The target was the WYL domain-containing protein from Desmospora.

Target sequence, possibly one domain of the protein: MIDETLRQAIRQEVPVQMIYLDQKGCITQRWVRVQSISRADILVYCLHKRAYRRFKRERVLAAALEDWSFSRCGMTGSTGMIGVD

Starting minibinder: SSSERMAEQLVFNLRRMPPEEVREFARRFVRSGGVNRDIFRAMIRMLREYARTDPTMAEILAIFEEAAAEAS

Computed backbone of the complex, before any changes:
């Protein structure tokens, strides 16, 4: 589930793509490095904003590690533009 | 796949949301392209599948179809 994906991203030290619904109803899809997970919040480093952000866990609607596009199979780690996906 | 996993997570979350929030989500989702195309297609496929037996999923599917029509 989402929590397992976030914990895996911490352990593997890789970015995770997440979809977040803020309190104004805005949808964002962003690449983040997860720093920590607490009961109510997650602390992440947002790659595009280059800033730490705290997000409410209940408003994270989806999260996934990329299908290996960044390091092995569908997309190499050398494609630095993957951060904009 | 990661797109299918994310799509399933989205569908599950949409099912728990009030209809008025689902409408706003759908409008923004369709208009902005806020997620990639593979996730959108997987989400619609799952909604169609679930809608056959779940009236709430059928309502959500109708909301997305209405939003798509308004955006075209």
């Amino acid at each position: 589930m989402i929590d397992e994906t976030l914990r895996q991203a911490i352990r593997q030290e890789v970015p995770v793509q997440m979809i977040y619904l803020d309190q104004k109803g805005c949808i964002t899809q962003r690449w983040v490095r997860v720093q920590s997970i607490s009961r109510a919040d997650i602390l992440v480093y947002c790659l595009h904003k280059r800033a730490y952000r705290r997000f409410k866990r209940e408003r994270v609607l989806a999260a996934a590690l990329e299908d290996w596009s960044f390091s092995r199979c569908g997309m190499t780690g050398s494609t630095g533009m993957i951060g904009v996906d | 796949s990661s797109s299918e996993r994310m799509a399933e997570q989205l569908v599950f979350n949409l099912r728990r949301m009030p209809p008025e929030e689902v409408r706003e989500f759908a409008r923004r989702f369709v208009r902005s392209g806020g997620v990639n195309r593979d996730i959108f297609r997987a989400m619609i496929r799952m909604l169609r599948e679930y809608a056959r037996t779940d009236p709430t999923m059928a309502e959500i599917l109708a909301i997305f179809e209405e939003a798509a029509a308004e955006a075209s």

All structures and binding outcomes here were estimated by computation, and none was measured.

## Trial 1: A62R

The A62R variant, modelled in complex with the target, seemed no different as a binder from the starting design, which remained the incumbent (the best design so far). Binder position 62, in helix 4, made no steady target contact as either alanine or arginine. A backbone hydrogen bond from binder N36 to target Q29 disappeared at no evident cost.

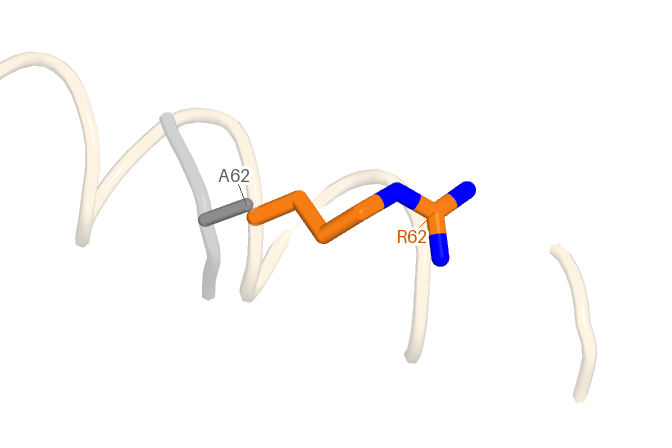
A62R, with the old side chain gray and the new one orange; target residues, blue in close-ups, are too distant to be drawn. The close-ups each come from a single predicted structure, whose polar contacts are dashed; the description keeps to bonds found in a majority of the models.

## Trial 2: L10I+M17Q

Introduced into the incumbent, L10I+M17Q produced a loss in predicted binding. Binder L10, in helix 1, had packed against target I19, L61 and A62, while binder M17 sat in a loop without lasting target contact. The variant could not be placed confidently on the target. Isoleucine branches closer to the backbone than leucine and may have fitted this hydrophobic patch poorly, but neither change was tested alone.

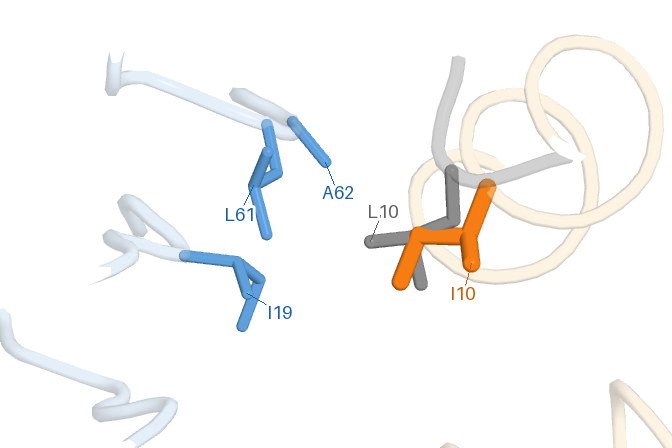
L10I beside target I19, L61 and A62.

## Trial 3: L10Y

Against the incumbent, L10Y was predicted to lose heavily on binding. Leucine's packing on target I19, L61 and A62 gave way to a complex with no reliable arrangement. Tyrosine's rigid ring and polar hydroxyl were probably hard to accommodate against these nonpolar strand residues.

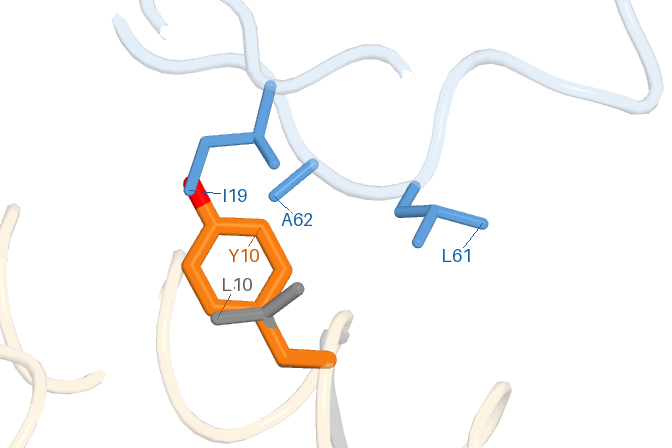
L10Y laid onto the earlier design's pose, with target I19, L61 and A62.

## Trial 4: L10R

In this binder, L10R sharply reduced predicted binding. Again no convincing pose emerged. Arginine would have brought a charge to the nonpolar surface that leucine had covered, and stripping water from a charge is costly without a partner to compensate.

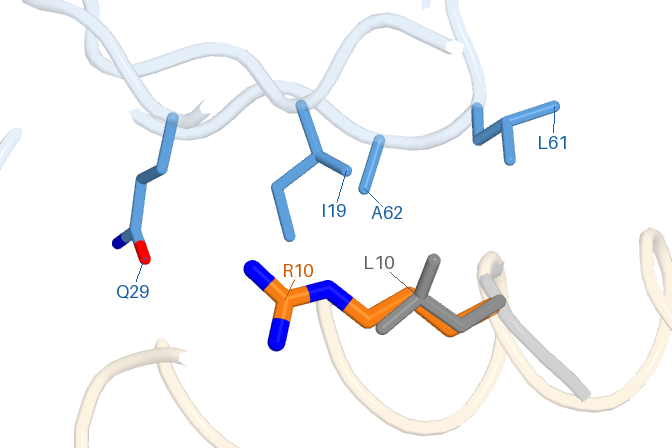
L10R superimposed on the earlier pose, with target I19, Q29, L61 and A62.

## Trial 5: L10A+I39R

L10A+I39R appeared highly detrimental to modelled binding. The binder's placement became uncertain. Alanine was probably too short to replace leucine against target I19, L61 and A62. However, binder I39 in helix 3, which had only grazed target Q29, became charged at the same time, so the loss could not be assigned to either change.

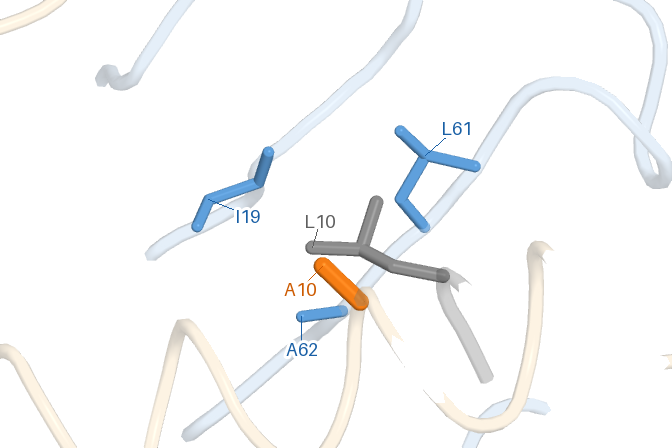
L10A with target I19, L61 and A62.

## Trial 6: Q9N

The Q9N variant was set against the incumbent, and its predicted binding was superior. Binder Q9, in helix 1, had packed against target I2 and A62 and hydrogen-bonded to the backbone of target A63. Asparagine did the same, so the contacts did not explain the gain. One possibility is that the shorter amide side chain gave up less freedom on binding. Q9N was carried forward.

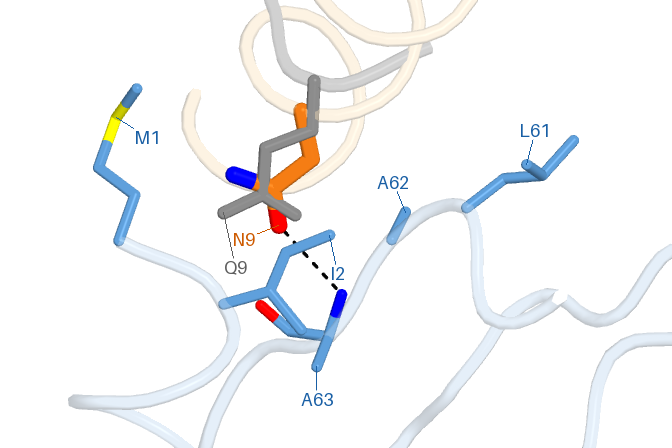
Q9N among target M1, I2, L61, A62 and A63.

## Trial 7: L10V

Modelled with the target, the L10V variant was seemingly a weaker binder than the new incumbent. Valine only brushed target I19, L61 and A62, where leucine had packed against them. Since valine is also nonpolar but one carbon smaller, the position appeared to need reach as well as hydrophobicity.

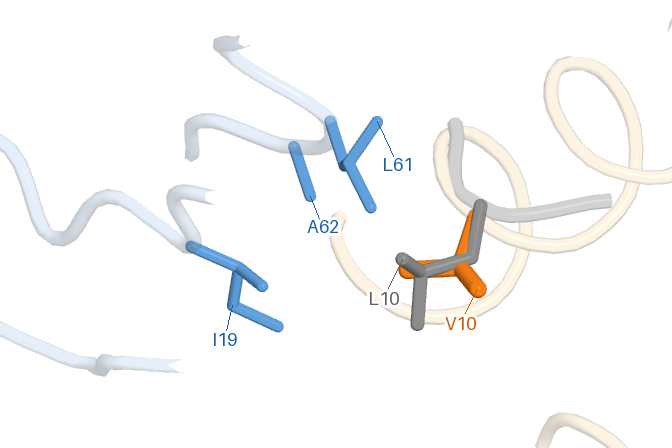
L10V facing target I19, L61 and A62.

## Trial 8: E8I+L10F

Introduced into the incumbent, E8I+L10F produced a large loss in computed binding. Binder E8, in helix 1, had made no consistent target contact, and the variant had no dependable pose. As with tyrosine, a ring may have been too bulky for leucine's place against target I19, L61 and A62, though losing the glutamate could also have mattered.

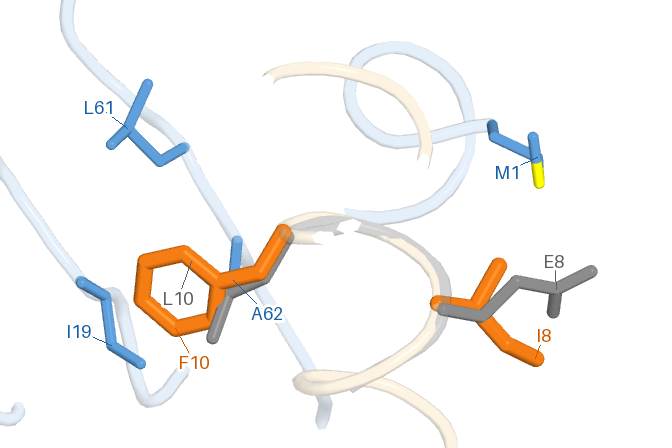
E8I+L10F laid onto the earlier pose, with target M1, I19, L61 and A62.

## Trial 9: M6L+G34R

Against the incumbent, M6L+G34R was predicted to win on binding. In helix 1, leucine kept methionine's packing against target Q17, M18, I19, A62, A63 and A64. In the binder's loop, G34 had scarcely touched target Q29, whereas R34 formed a backbone-to-backbone hydrogen bond with it and packed against target C26 and T28, despite the like charge of target R30 nearby.

Elsewhere, binder S2 gained hydrogen bonds to target Q17 and E66, and binder S32 to the backbone of target I27. Binder N9 lost its packing on target I2, binder L10 its packing on target I19, and binder R28 its hydrogen bond to the backbone of target K24. A better-anchored loop could explain the gain, but neither change was isolated. Both were carried forward.

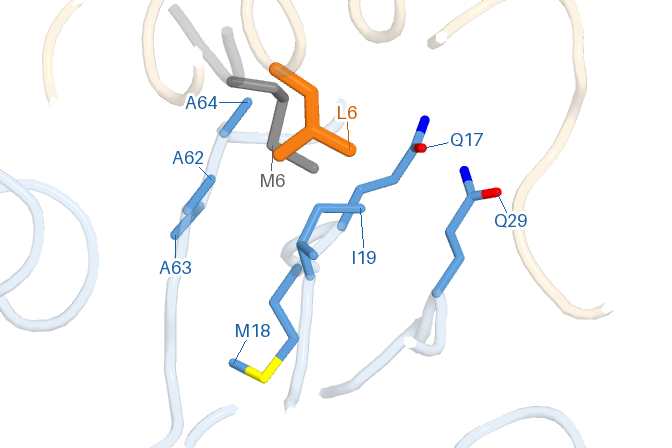
M6L among target Q17, M18, I19, Q29, A62, A63 and A64.

## Trial 10: L6A+R34H

In this binder, L6A+R34H greatly reduced predicted binding. No trustworthy pose was found. Alanine probably could not cover the broad patch beneath binder L6, and histidine may not have reproduced arginine's packing on target C26 and T28. Either or both could have been responsible.

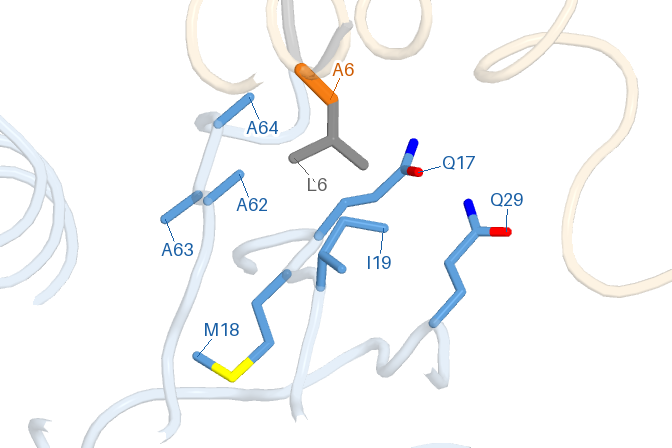
L6A laid onto the earlier pose, with target Q17, M18, I19, Q29, A62, A63 and A64.

## Trial 11: R5F

R5F appeared detrimental to computed binding. Binder R5, in helix 1, had hydrogen-bonded to the backbone of target L65 and had both packed against and formed a salt bridge with target D67. Phenylalanine lay against target A63 and A64 instead, while binder L6 lost target M18 and binder R34 lost target C26. The new nonpolar packing apparently did not repay these losses.

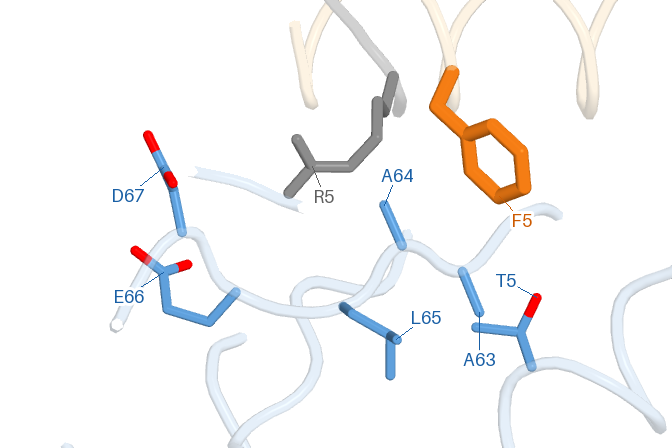
R5F with target T5, A63, A64, L65, E66 and D67.

## Trial 12: R34P

Set against the incumbent, the R34P variant had far inferior predicted binding. It could not be positioned with confidence. Proline lacks a backbone amide hydrogen and restricts the chain's shape, so it may have disrupted the loop's backbone pairing with target Q29, besides removing the long side chain that had lain on target C26 and T28.

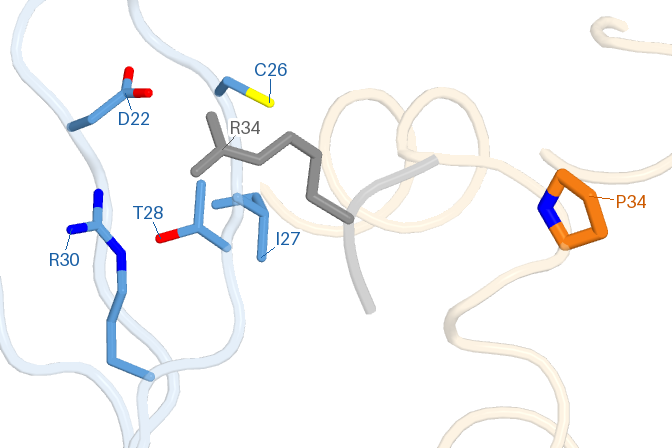
R34P superimposed on the earlier pose, with target D22, C26, I27, T28 and R30.

## Trial 13: V35F

The V35F variant, modelled in complex with the target, was seemingly a much weaker binder. V35, in the binder's loop, had nestled against target I19, I27 and T28, but phenylalanine packed only on target Q29. Binder S2 also lost its hydrogen bonds to target Q17 and E66, and binder L6 lost target M18. The ring was probably too large for valine's niche.

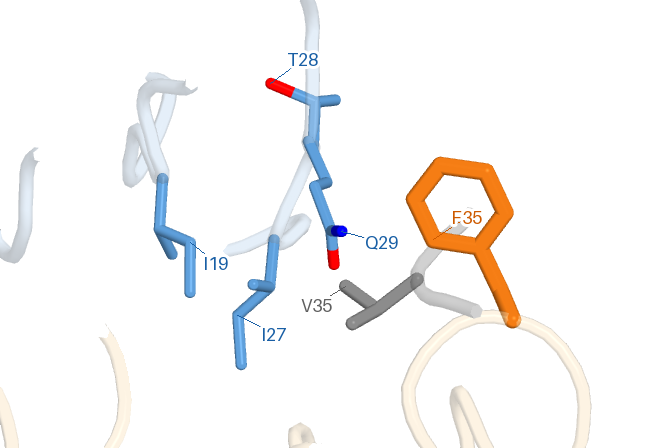
V35F beside target I19, I27, T28 and Q29.

## Trial 14: N36F

Introduced into the incumbent, N36F produced a steep loss in predicted binding. The backbone hydrogen bond from this binder loop residue to target Q29 was replaced by packing on target I19, I27, T28 and Q29. Meanwhile binder R34 came away from target C26 and T28, and binder L6 from target M18. The ring may have distorted the loop by competing for surface that binder V35 already used, a reminder that new contacts can cost existing ones.

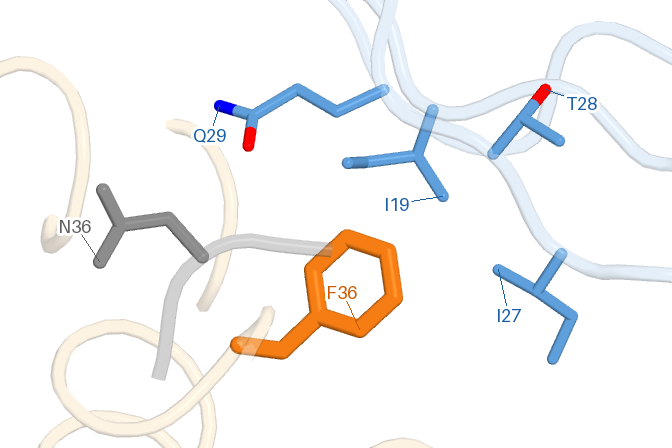
N36F with target I19, I27, T28 and Q29.

## Trial 15: R5D+L6E

Against the incumbent, R5D+L6E was expected to lose on binding by a wide margin. The binder adopted a different pose, in which its D5 had no stable target contact and its E6 only skimmed target C26 and I27. In the old pose, aspartate would probably have been repelled by target D67, and glutamate would have put a charge on a largely nonpolar patch. Their effects could not be separated.

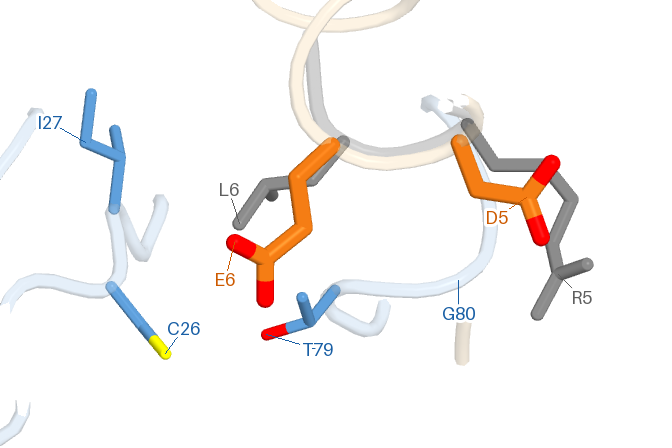
R5D+L6E, with the old binder laid onto the new pose, and target C26, I27, T79 and G80.

## Trial 16: R5F+V35I

In this binder, R5F+V35I strongly reduced modelled binding. Binder F5 traded arginine's polar interactions for packing on target A64, while binder I35 kept target I27 and T28 but lost I19. Contacts from binder S2, L6 and R34 to target E66, M18 and C26, respectively, also disappeared. R5F alone had cost less, suggesting that even one extra carbon at position 35 was unwelcome, at least alongside F5.

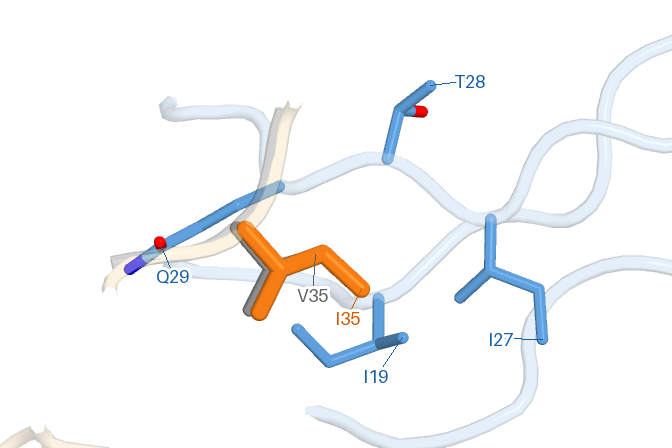
V35I beside target I19, I27, T28 and Q29.

## Trial 17: V35A

V35A appeared severely detrimental to predicted binding. The variant had no well-defined pose. Alanine's methyl group was probably too small to fill the space against target I19, I27 and T28. Together with the larger substitutions, this pointed to a narrow size preference at binder position 35.

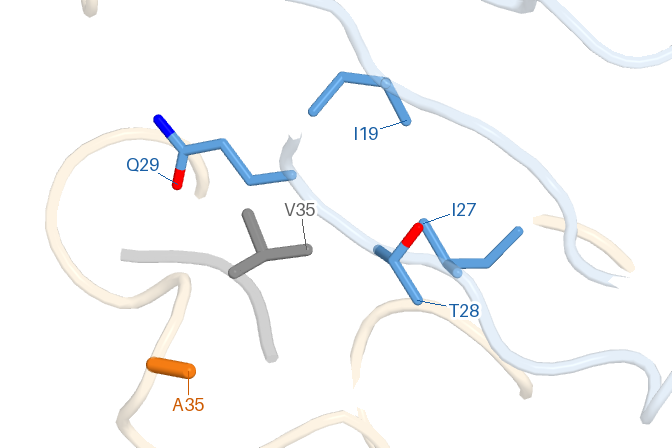
V35A laid onto the earlier pose, with target I19, I27, T28 and Q29.

## Trial 18: I39V

The I39V variant was set against the incumbent, and its computed binding was superior. Like isoleucine, valine at this helix 3 position made only glancing contact with target Q29. Binder L6 gained packing on that same target residue, while binder S2 lost its hydrogen bond to target Q17. The smaller side chain may have let its neighbours settle differently, but its own contacts did not explain the gain. I39V was carried forward.

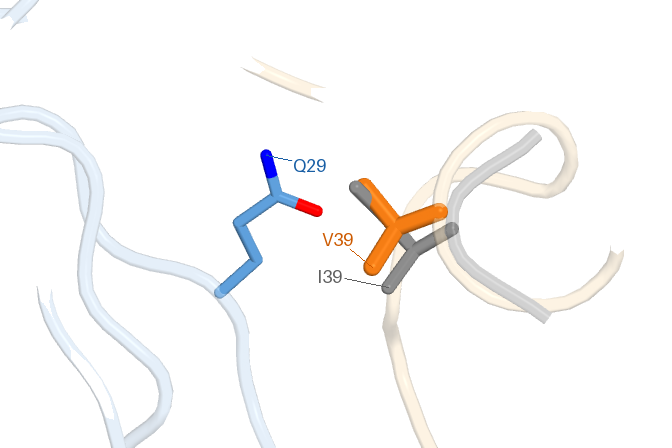
I39V near target Q29.

## Trial 19: R5E

Modelled with the target, the R5E variant was seemingly a far weaker binder. In this incumbent, binder R5 hydrogen-bonded to the backbone of target L65; glutamate instead rested on target A64. Binder S2 regained target Q17 and binder L10 regained target I19 and L61, but binder L6 lost target M18 and Q29 and binder V35 lost target I19. A carboxylate cannot donate hydrogen bonds as arginine does, and its charge probably sat poorly near target E66 and D67.

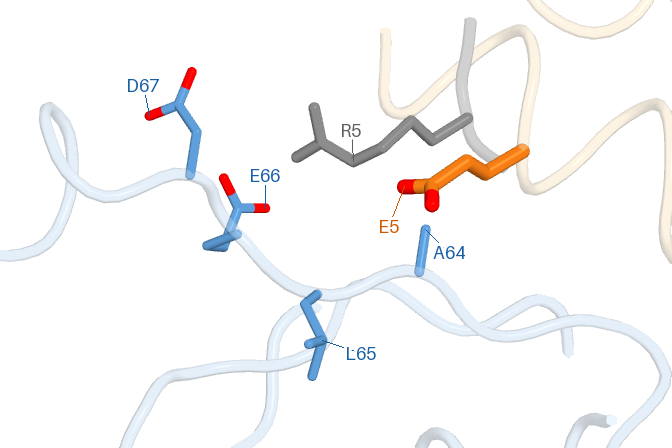
R5E with target A64, L65, E66 and D67.

## The resulting design

The best design carried Q9N+M6L+G34R+I39V. It was predicted to bind far better than the starting design, with a confidently modelled interface.

Final sequence: SSSERLAENLVFNLRRMPPEEVREFARRFVRSGRVNRDVFRAMIRMLREYARTDPTMAEILAIFEEAAAEAS

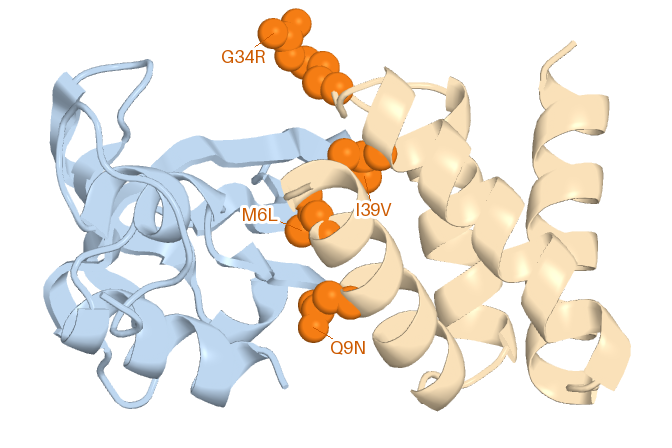
The final complex, with the target pale blue, the binder pale orange and side chains that differ from the start as orange spheres.

## What the target wants

The predictions favored a binder that covered the target's strands with closely sized nonpolar side chains and hydrogen-bonded to its backbone. On binder helix 1, that meant leucine at position 6, spanning target Q17 to I19 and A62 to A64, and leucine at 10, against target A62. Arginine at 5 and asparagine at 9 bonded to the backbone of target L65 and A63, respectively.

In the binder's loop, the favored residues were arginine at 34 and asparagine at 36, both using their backbones to bond to target Q29, with valine at 35 packed between them against target I19 and I27 to Q29. Arginine 34 was favored together with leucine 6, so their separate contributions remained unknown. At the interface edge, valine was preferred to isoleucine at binder position 39. Binder F25, R28 and F29 covered target I27, and binder S2, N13 and R16 added further contacts, but none of these was varied.

The predictions argued against shrinking, enlarging or charging binder L10, resizing V35, placing proline at 34 or phenylalanine at 36, and replacing R5 with an acidic or aromatic residue. Alanine and glutamate at binder position 6 also fared poorly, although each was tried only alongside another change.